Researcher: The target is an HTH marR-type domain-containing protein from bacteria.

Target sequence: MKSSSLSDQSDQNSPETDPLTEAAISLLQAANWLNAQISQHLDPLDLTLQQLKILSIIYRSSENKATVNQIKQQMIDPSSNVSRLLNKLMDKGLIEKIRNREDQRVVHIHISKAGIRMMCTGKQAMDQGMSVLGKLDLEELKQLDKLMNKLRA

Starting minibinder sequence: QLSPRAREFYDNLREAVKELIAEGNSADEIMDVIIEAFHNARGEGIFEDQTDEPRVLLDLLDEVEQ

This is the structural model for those sequences.
Amino acid sequence: MKSSSLSDQSDQNSPETDPLTEAAISLLQAANWLNAQISQHLDPLDLTLQQLKILSIIYRSSENKATVNQIKQQMIDPSSNVSRLLNKLMDKGLIEKIRNREDQRVVHIHISKAGIRMMCTGKQAMDQGMSVLGKLDLEELKQLDKLMNKLRA
Amino acid sequence: QLSPRAREFYDNLREAVKELIAEGNSADEIMDVIIEAFHNARGEGIFEDQTDEPRVLLDLLDEVEQ
């Protein structure tokens, strides 16, 4: 473990910190750091990662349309308020709600041309933000992914 | 990097776009053609396991709006 301290406080030399506590703190710090890197690249687009995920889900769906339930099932964060996120995207002209004329309870979300362009631009920005993970080589990235999946299994 | 199938699709579409521009079609009409072509290509499996689809799509859309 490289000892470049992430902490500038008294605990950097504490032998009493157990490996579970150290791992938990490191994981939280890395997650916050990565999120900040991605957000830094998405913020100039006035776009969040959750909004970008929604655009990508709709773009990849059949005929570039999806129901709200289909979108909810594919979100990274299952606690996301999808309805509020969709309203934000609609206000920007990136998606529109199309209600079925024969059954007004059926609503499809369609991505606009502006939405497709934003999805493509946002994917490039997200990739730039994620490039900071290039500090790890391929095997290290695979092992990281394996450990993270093990935690949530 | 694109697979051979995806490269051929992209190259052929780019040539078709050049012809549509030369025929005087509007940028909006040409973008509709591009978007439908990518949708059909995805349904045919041309972009299987390809993470580069958004990048090449954006490149082509940008060329039309020049």
């Amino acid at each position: 473990m490289k000892s470049s301290s992430l902490s500038d406080q008294s605990d950097q030399n504490s032998p009493e910190t157990d490996p579970l506590t150290e791992a938990a703190i490191s994981l939280l710090q890395a997650a916050n750091w990565l999120n900040a890197q991605i957000s830094q690249h998405l913020d100039p687009l006035d776009l969040t990662l959750q909004q970008l995920k929604i655009l990508s889900i709709i773009y990849r769906s059949s005929e570039n349309k999806a129901t709200v339930n289909q979108i909810k099932q594919q979100m990274i964060d299952p606690s996301s308020n999808v309805s509020r996120l969709l309203n934000k995207l609609m206000d920007k002209g990136l998606i529109e709600k199309i209600r079925n004329r024969e059954d007004q309870r059926v609503v499809h979300i369609h991505i606009s041309k502006a939405g497709i362009r934003m999805m493509c631009t946002g994917k490039q920005a997200m990739d730039q933000g994620m490039s900071v993970l290039g500090k790890l080589d391929l095997e290290e990235l695979k092992q990281l992914d394996k450990l993270m999946n093990k935690l949530r299994a | 990097q694109l697979s051979p199938r995806a490269r051929e699709f992209y190259d052929n579409l780019r040539e078709a776009v050049k012809e549509l521009i030369a025929e005087g079609n509007s940028a909006d009409e040409i973008m509709d053609v591009i978007i439908e072509a990518f949708h059909n290509a995805r349904g045919e499996g041309i972009f299987e396991d390809q993470t580069d689809e958004p990048r090449v799509l954006l490149d082509l859309l940008d060329e039309v709006e020049q």

Modeller: All structures and binding effects here come from computational prediction, not from laboratory measurement.

Researcher: Is binding preserved, improved or reduced following the binder edit p.Glu65Ala?

Modeller: Reduced, by prediction. Glu65, on the binder's third helix, forms a salt bridge with target Arg117, which the short, uncharged alanine only grazes. Binder Met31 also loses contact with target Lys113. The starting design remains the running best.

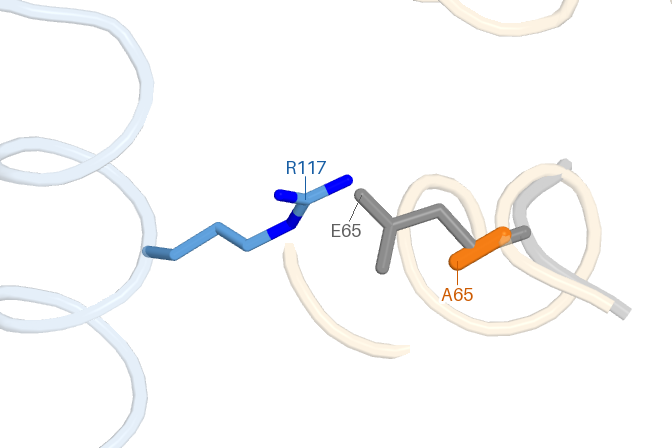
Close-up of p.Glu65Ala, with the old side chain in gray, the new one in orange and target Arg117 in blue. Dashes in these pictures mark polar contacts in a single prediction; only those that persist from model to model count as bonds in the text.

Researcher: Does p.Leu58Gln improve binding, or is it a liability?

Modeller: It's a predicted liability. Leu58, on binder helix 3, rests against target Cys120. Glutamine keeps that contact and hydrogen-bonds to the side chain and backbone of target Thr121. Those bonds may not repay the cost of taking a polar amide out of water.

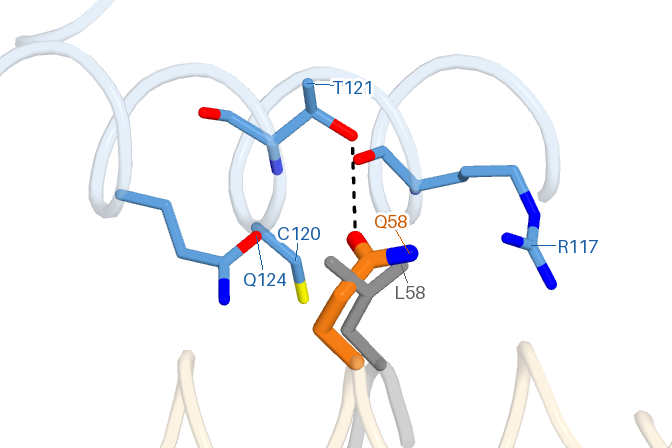
The edit p.Leu58Gln beside target Arg117, Cys120, Thr121 and Gln124.

Researcher: Any binding penalty from p.Asp28Gln?

Modeller: Yes, a large predicted penalty. Asp28, on binder helix 2, forms a salt bridge with target Lys113. With neutral glutamine there, the binder cannot be placed reliably on the target, which suggests that the charge pair helps anchor it.

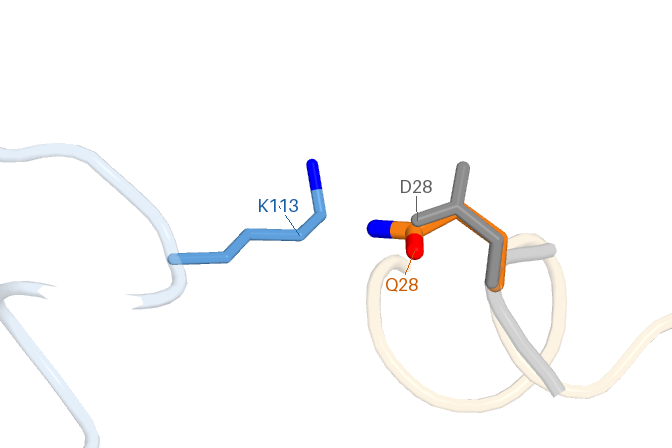
The edit p.Asp28Gln with target Lys113.

Researcher: Is binding gained or reduced with p.Glu53Tyr?

Modeller: Reduced, in the model. Glu53, on binder helix 3, both touches and hydrogen-bonds to target Tyr59. The new ring keeps the contact without the bond, and binder Leu57 loses its own contact with Tyr59. An aromatic surface seems a poor substitute for a well-placed carboxylate.

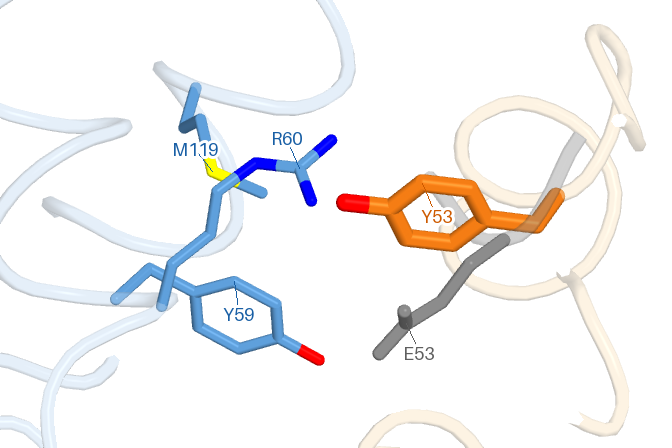
The edit p.Glu53Tyr near target Tyr59, Arg60 and Met119.

Researcher: Assume p.Asp32Glu is introduced. Is binding predicted to drop?

Modeller: Yes, it's predicted to drop. Asp32, on binder helix 2, also pairs with target Lys113. Glutamate, longer by a methylene, retains the salt bridge and adds packing against the lysine, so the contacts don't explain the decline.

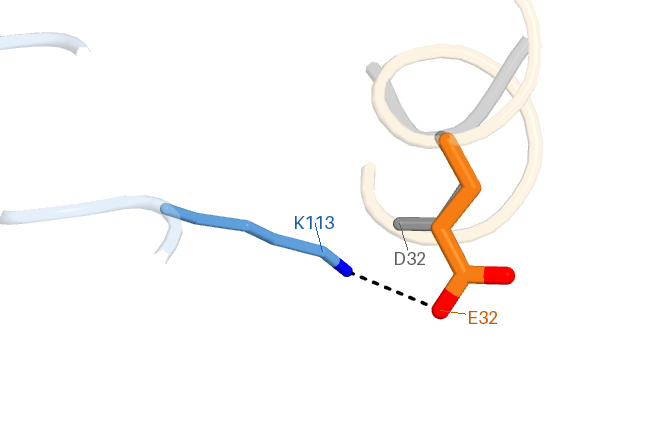
The edit p.Asp32Glu beside target Lys113.

Researcher: Is binding preserved, improved or reduced following p.Leu57Ala?

Modeller: Sharply reduced, by prediction. Leu57, on binder helix 3, lies against target Tyr59 and Cys120. The mutant has no dependable docking arrangement, plausibly because a methyl group cannot fill the hydrophobic space that leucine occupies.

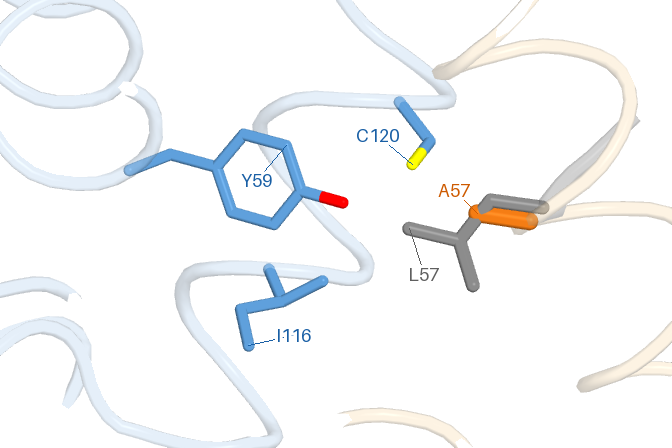
The edit p.Leu57Ala among target Tyr59, Ile116 and Cys120.

Researcher: Does p.Leu57Tyr improve binding, or is it a liability?

Modeller: A predicted liability, though milder than alanine. The binder's placement is again uncertain, so I can't say what replaces leucine's contacts with target Tyr59 and Cys120. With both a smaller and a larger residue faring worse, the site appears to prefer leucine's size and shape.

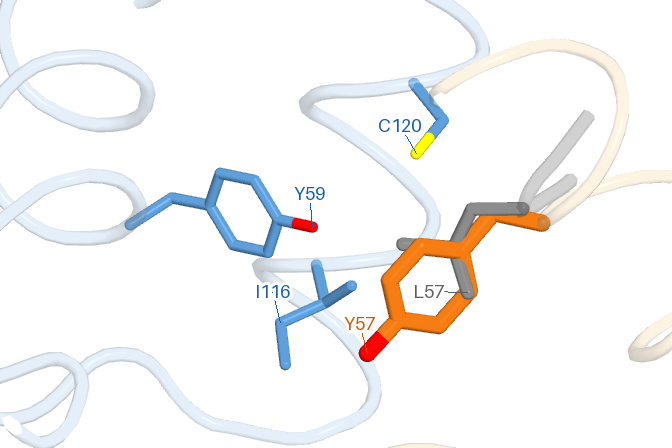
The edit p.Leu57Tyr with target Tyr59, Ile116 and Cys120.

Researcher: Any binding penalty from p.Leu58His?

Modeller: Yes, a computed penalty. Like leucine, histidine touches target Cys120, and it also reaches target Gln124, but binder Pro54 comes away from Cys120. As with glutamine, a more polar residue adds contacts yet fares worse, which points to a preference for a nonpolar side chain.

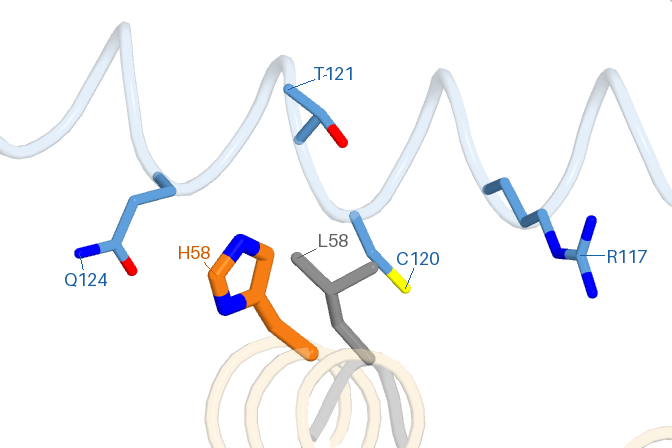
The edit p.Leu58His near target Arg117, Cys120, Thr121 and Gln124.

Researcher: Is binding gained or reduced with p.Asp28Trp?

Modeller: Greatly reduced, in the model. A bulky, neutral ring replaces the acid that pairs with target Lys113, and no trustworthy complex emerges. Glutamine and tryptophan differ widely in shape, so the missing negative charge is the likely common cause.

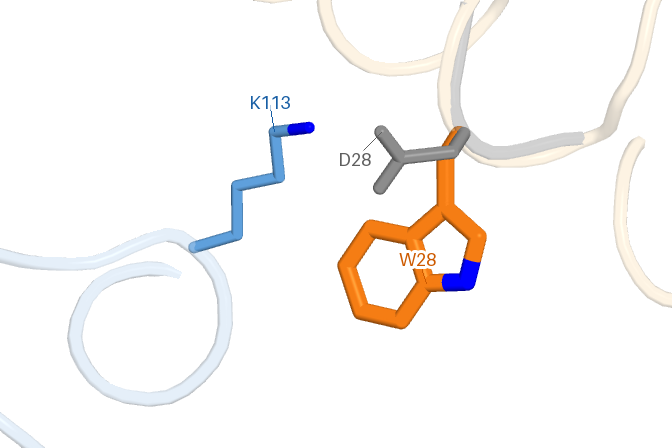
The p.Asp28Trp mutant laid onto the earlier design's pose, with target Lys113.

Researcher: Suppose p.Glu65Leu is introduced. Is binding predicted to drop?

Modeller: Yes, a drop is predicted. Leucine leans on target Arg117 but cannot reproduce glutamate's salt bridge to it. Taken with the alanine mutant, this implies that charge matters more here than simple contact.

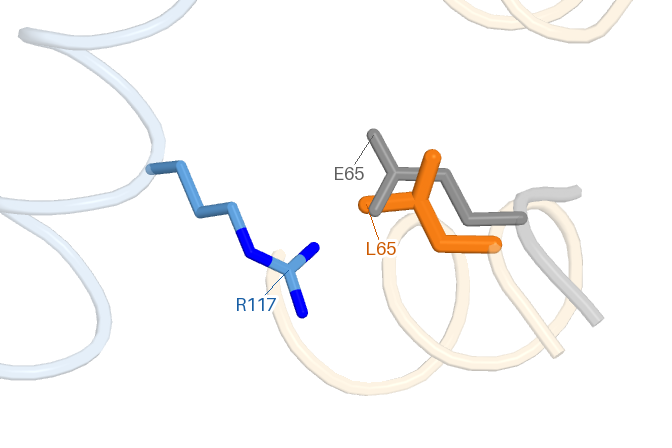
The edit p.Glu65Leu beside target Arg117.

Researcher: Is binding preserved, improved or reduced following p.Asp62Trp?

Modeller: Predicted binding is reduced. Asp62, on binder helix 3, forms its own salt bridge with target Arg117, whereas tryptophan finds no consistent partner. Binder Gln50 now meets target Arg60, and binder Leu58 meets target Gln124, but these gains apparently don't compensate.

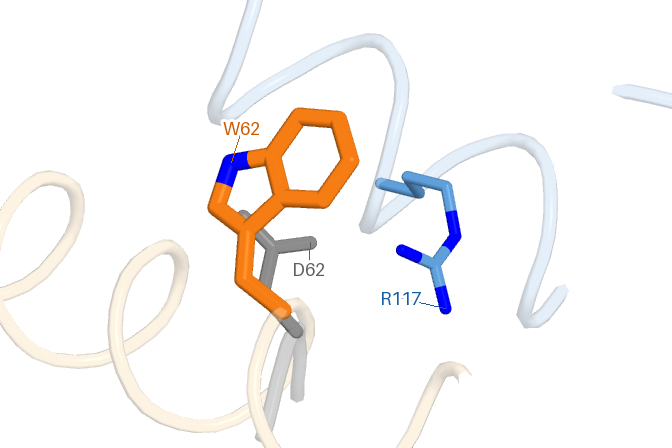
The edit p.Asp62Trp with target Arg117.

Researcher: Does p.Glu53Asp improve binding, or is it a liability?

Modeller: It's a modelled liability. Aspartate keeps the charge but loses glutamate's hydrogen bond and packing with target Tyr59, even as neighbouring binder Asp52 picks up a bond to that tyrosine. Alongside the tyrosine mutant, this suggests that position 53 needs both the acidic group and the reach to deliver it.

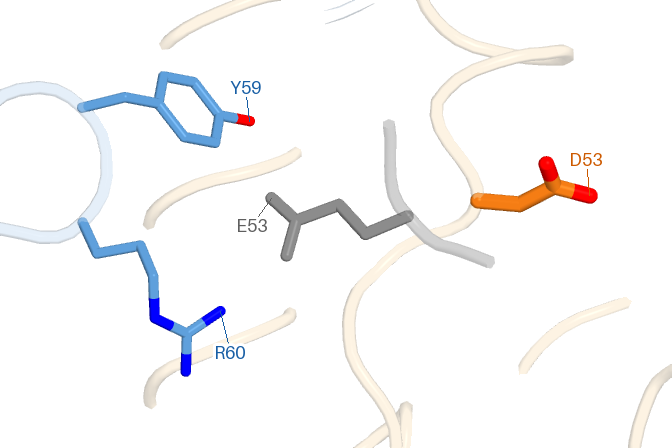
The edit p.Glu53Asp near target Tyr59 and Arg60.

Researcher: Any binding penalty from p.Asp62Phe?

Modeller: Yes, a predicted penalty. Phenylalanine cannot form aspartate's salt bridge with target Arg117, and the mutant's position on the target is too doubtful for its contacts to be read. Both aromatic replacements remove the acid, which probably accounts for their shared decline.

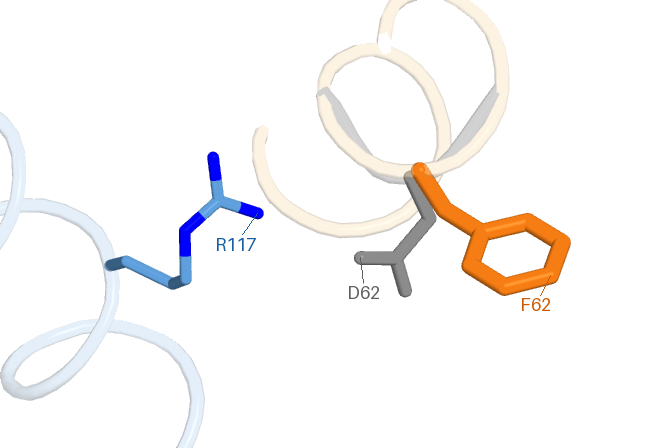
The edit p.Asp62Phe beside target Arg117.

Researcher: Is binding gained or reduced with p.Met31Trp?

Modeller: Neither; predicted binding is about unchanged. Met31, on binder helix 2, touches target Lys113. Tryptophan spreads across target Lys113, Ile116 and Arg117, but binder Asp32 loses its salt bridge to that lysine. The gain and loss may cancel, and the starting design is still the running best.

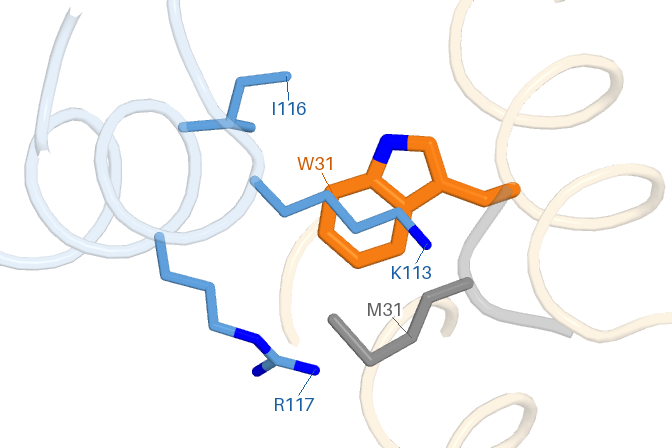
The edit p.Met31Trp among target Lys113, Ile116 and Arg117.

Researcher: Assume p.Pro54Ala is introduced. Is binding predicted to drop?

Modeller: No, it's predicted to rise. Pro54, on binder helix 3, sits against target Met119, Cys120 and Lys123, and alanine keeps all but the Met119 contact. Nearby, binder Gln50 now touches target Arg60, while binder Thr51 contacts and hydrogen-bonds to target Asp127. Replacing proline's rigid ring with a small, helix-friendly residue may let this end of the helix settle against the target. This mutant becomes the running best.

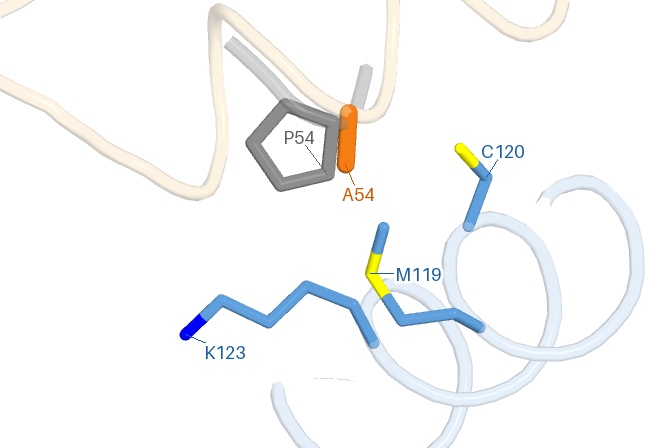
The edit p.Pro54Ala with target Met119, Cys120 and Lys123.

Researcher: On that background, is binding preserved, improved or reduced following p.His39Lys?

Modeller: Improved, by prediction. In the running best, His39 on binder helix 2 touches Ser62 in a target loop. Lysine instead lies along target Glu63 and Asn64 and forms a salt bridge with Glu63. Its length and dependable positive charge seem to suit this acidic spot, although binder Thr51 loses its packing against target Asp127. The running best now carries p.Pro54Ala + p.His39Lys.

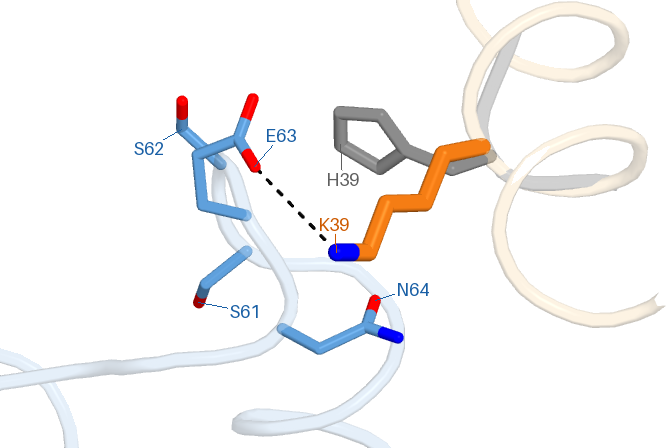
The edit p.His39Lys near target Ser61, Ser62, Glu63 and Asn64.

Researcher: Does adding p.Glu65Arg improve binding, or is it a liability?

Modeller: It's a severe predicted liability. The salt bridge to target Arg117 disappears, and the new arginine makes no lasting target contact, though binder Thr51 regains its packing on target Asp127. All replacements tried here remove the acid, and this one presumably adds repulsion between positive charges. The edit is not kept.

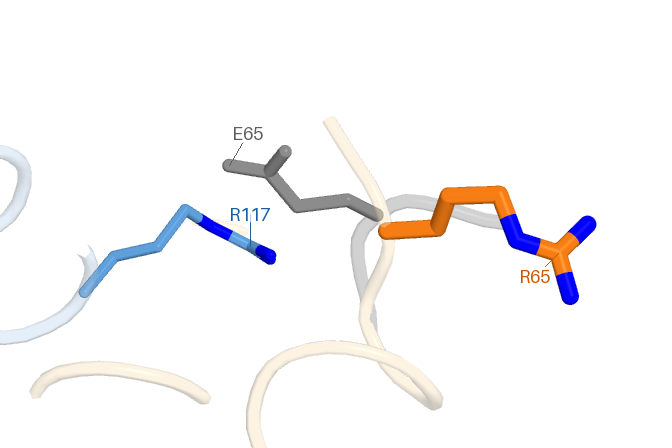
The edit p.Glu65Arg with target Arg117.

Researcher: Any binding penalty from p.Arg42Phe?

Modeller: Yes, a computed penalty. Arg42, on binder helix 2, hydrogen-bonds to target Asn64 and to the backbone and side chain of target Tyr59. It also lies against Tyr59 and target Arg60, despite the latter's like charge. Phenylalanine keeps only the Arg60 contact. Binder Lys39 trades target Glu63 for contacts with Tyr59 and the backbone of target Ser61, and binder Gln50 leaves Arg60. The polar network seems worth more than any relief from repulsion, so Arg42 stays.

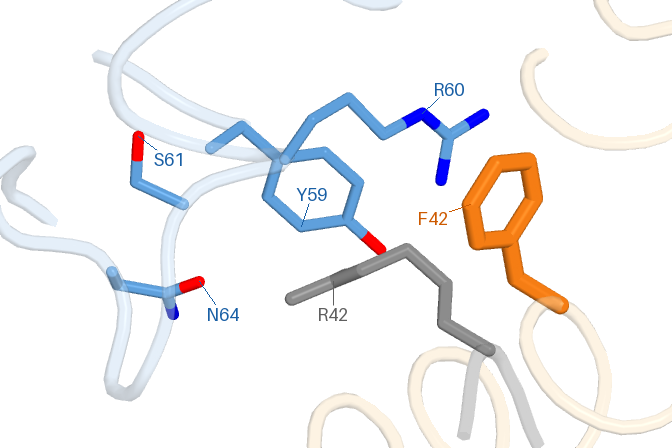
The edit p.Arg42Phe among target Tyr59, Arg60, Ser61 and Asn64.

Researcher: Which design is best overall?

Modeller: The one carrying p.His39Lys + p.Pro54Ala. Its predicted binding is far better than the starting design's, and its interface is modelled with confidence.

Final sequence: QLSPRAREFYDNLREAVKELIAEGNSADEIMDVIIEAFKNARGEGIFEDQTDEARVLLDLLDEVEQ

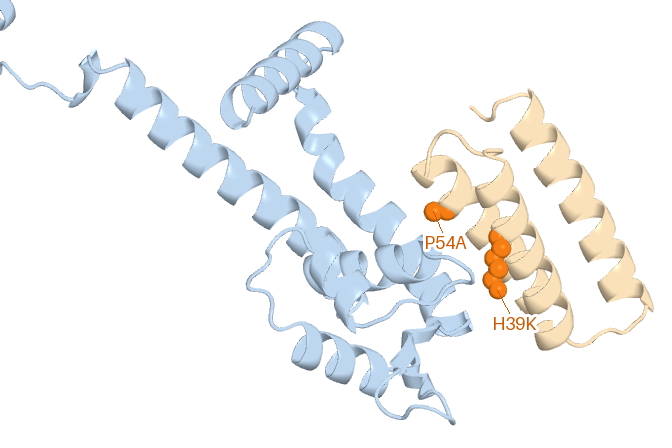
The whole final complex, with the target in pale blue, the binder in pale orange and the side chains from p.His39Lys + p.Pro54Ala as orange spheres.

Researcher: What does this target want from a binder?

Modeller: The predictions favor acids facing the target's basic helix: binder Asp28 and Asp32 at Lys113, and binder Asp62 and Glu65 at Arg117. Around target Cys120 they favor nonpolar packing, with leucines at binder positions 57 and 58 and a small alanine at 54. Near target Tyr59 and the adjoining loop they favor long, charged side chains: binder Glu53 and Arg42 for hydrogen bonds, and binder Lys39 to pair with target Glu63. Binder position 31 tolerates tryptophan without benefit.

They argue against removing the binder's acids, especially Asp28, reversing the charge at 65, resizing Leu57, making 58 polar or putting phenylalanine at 42. Even exchanging aspartate and glutamate at 32 or 53 weakens predicted binding, so side-chain length appears to matter along with charge.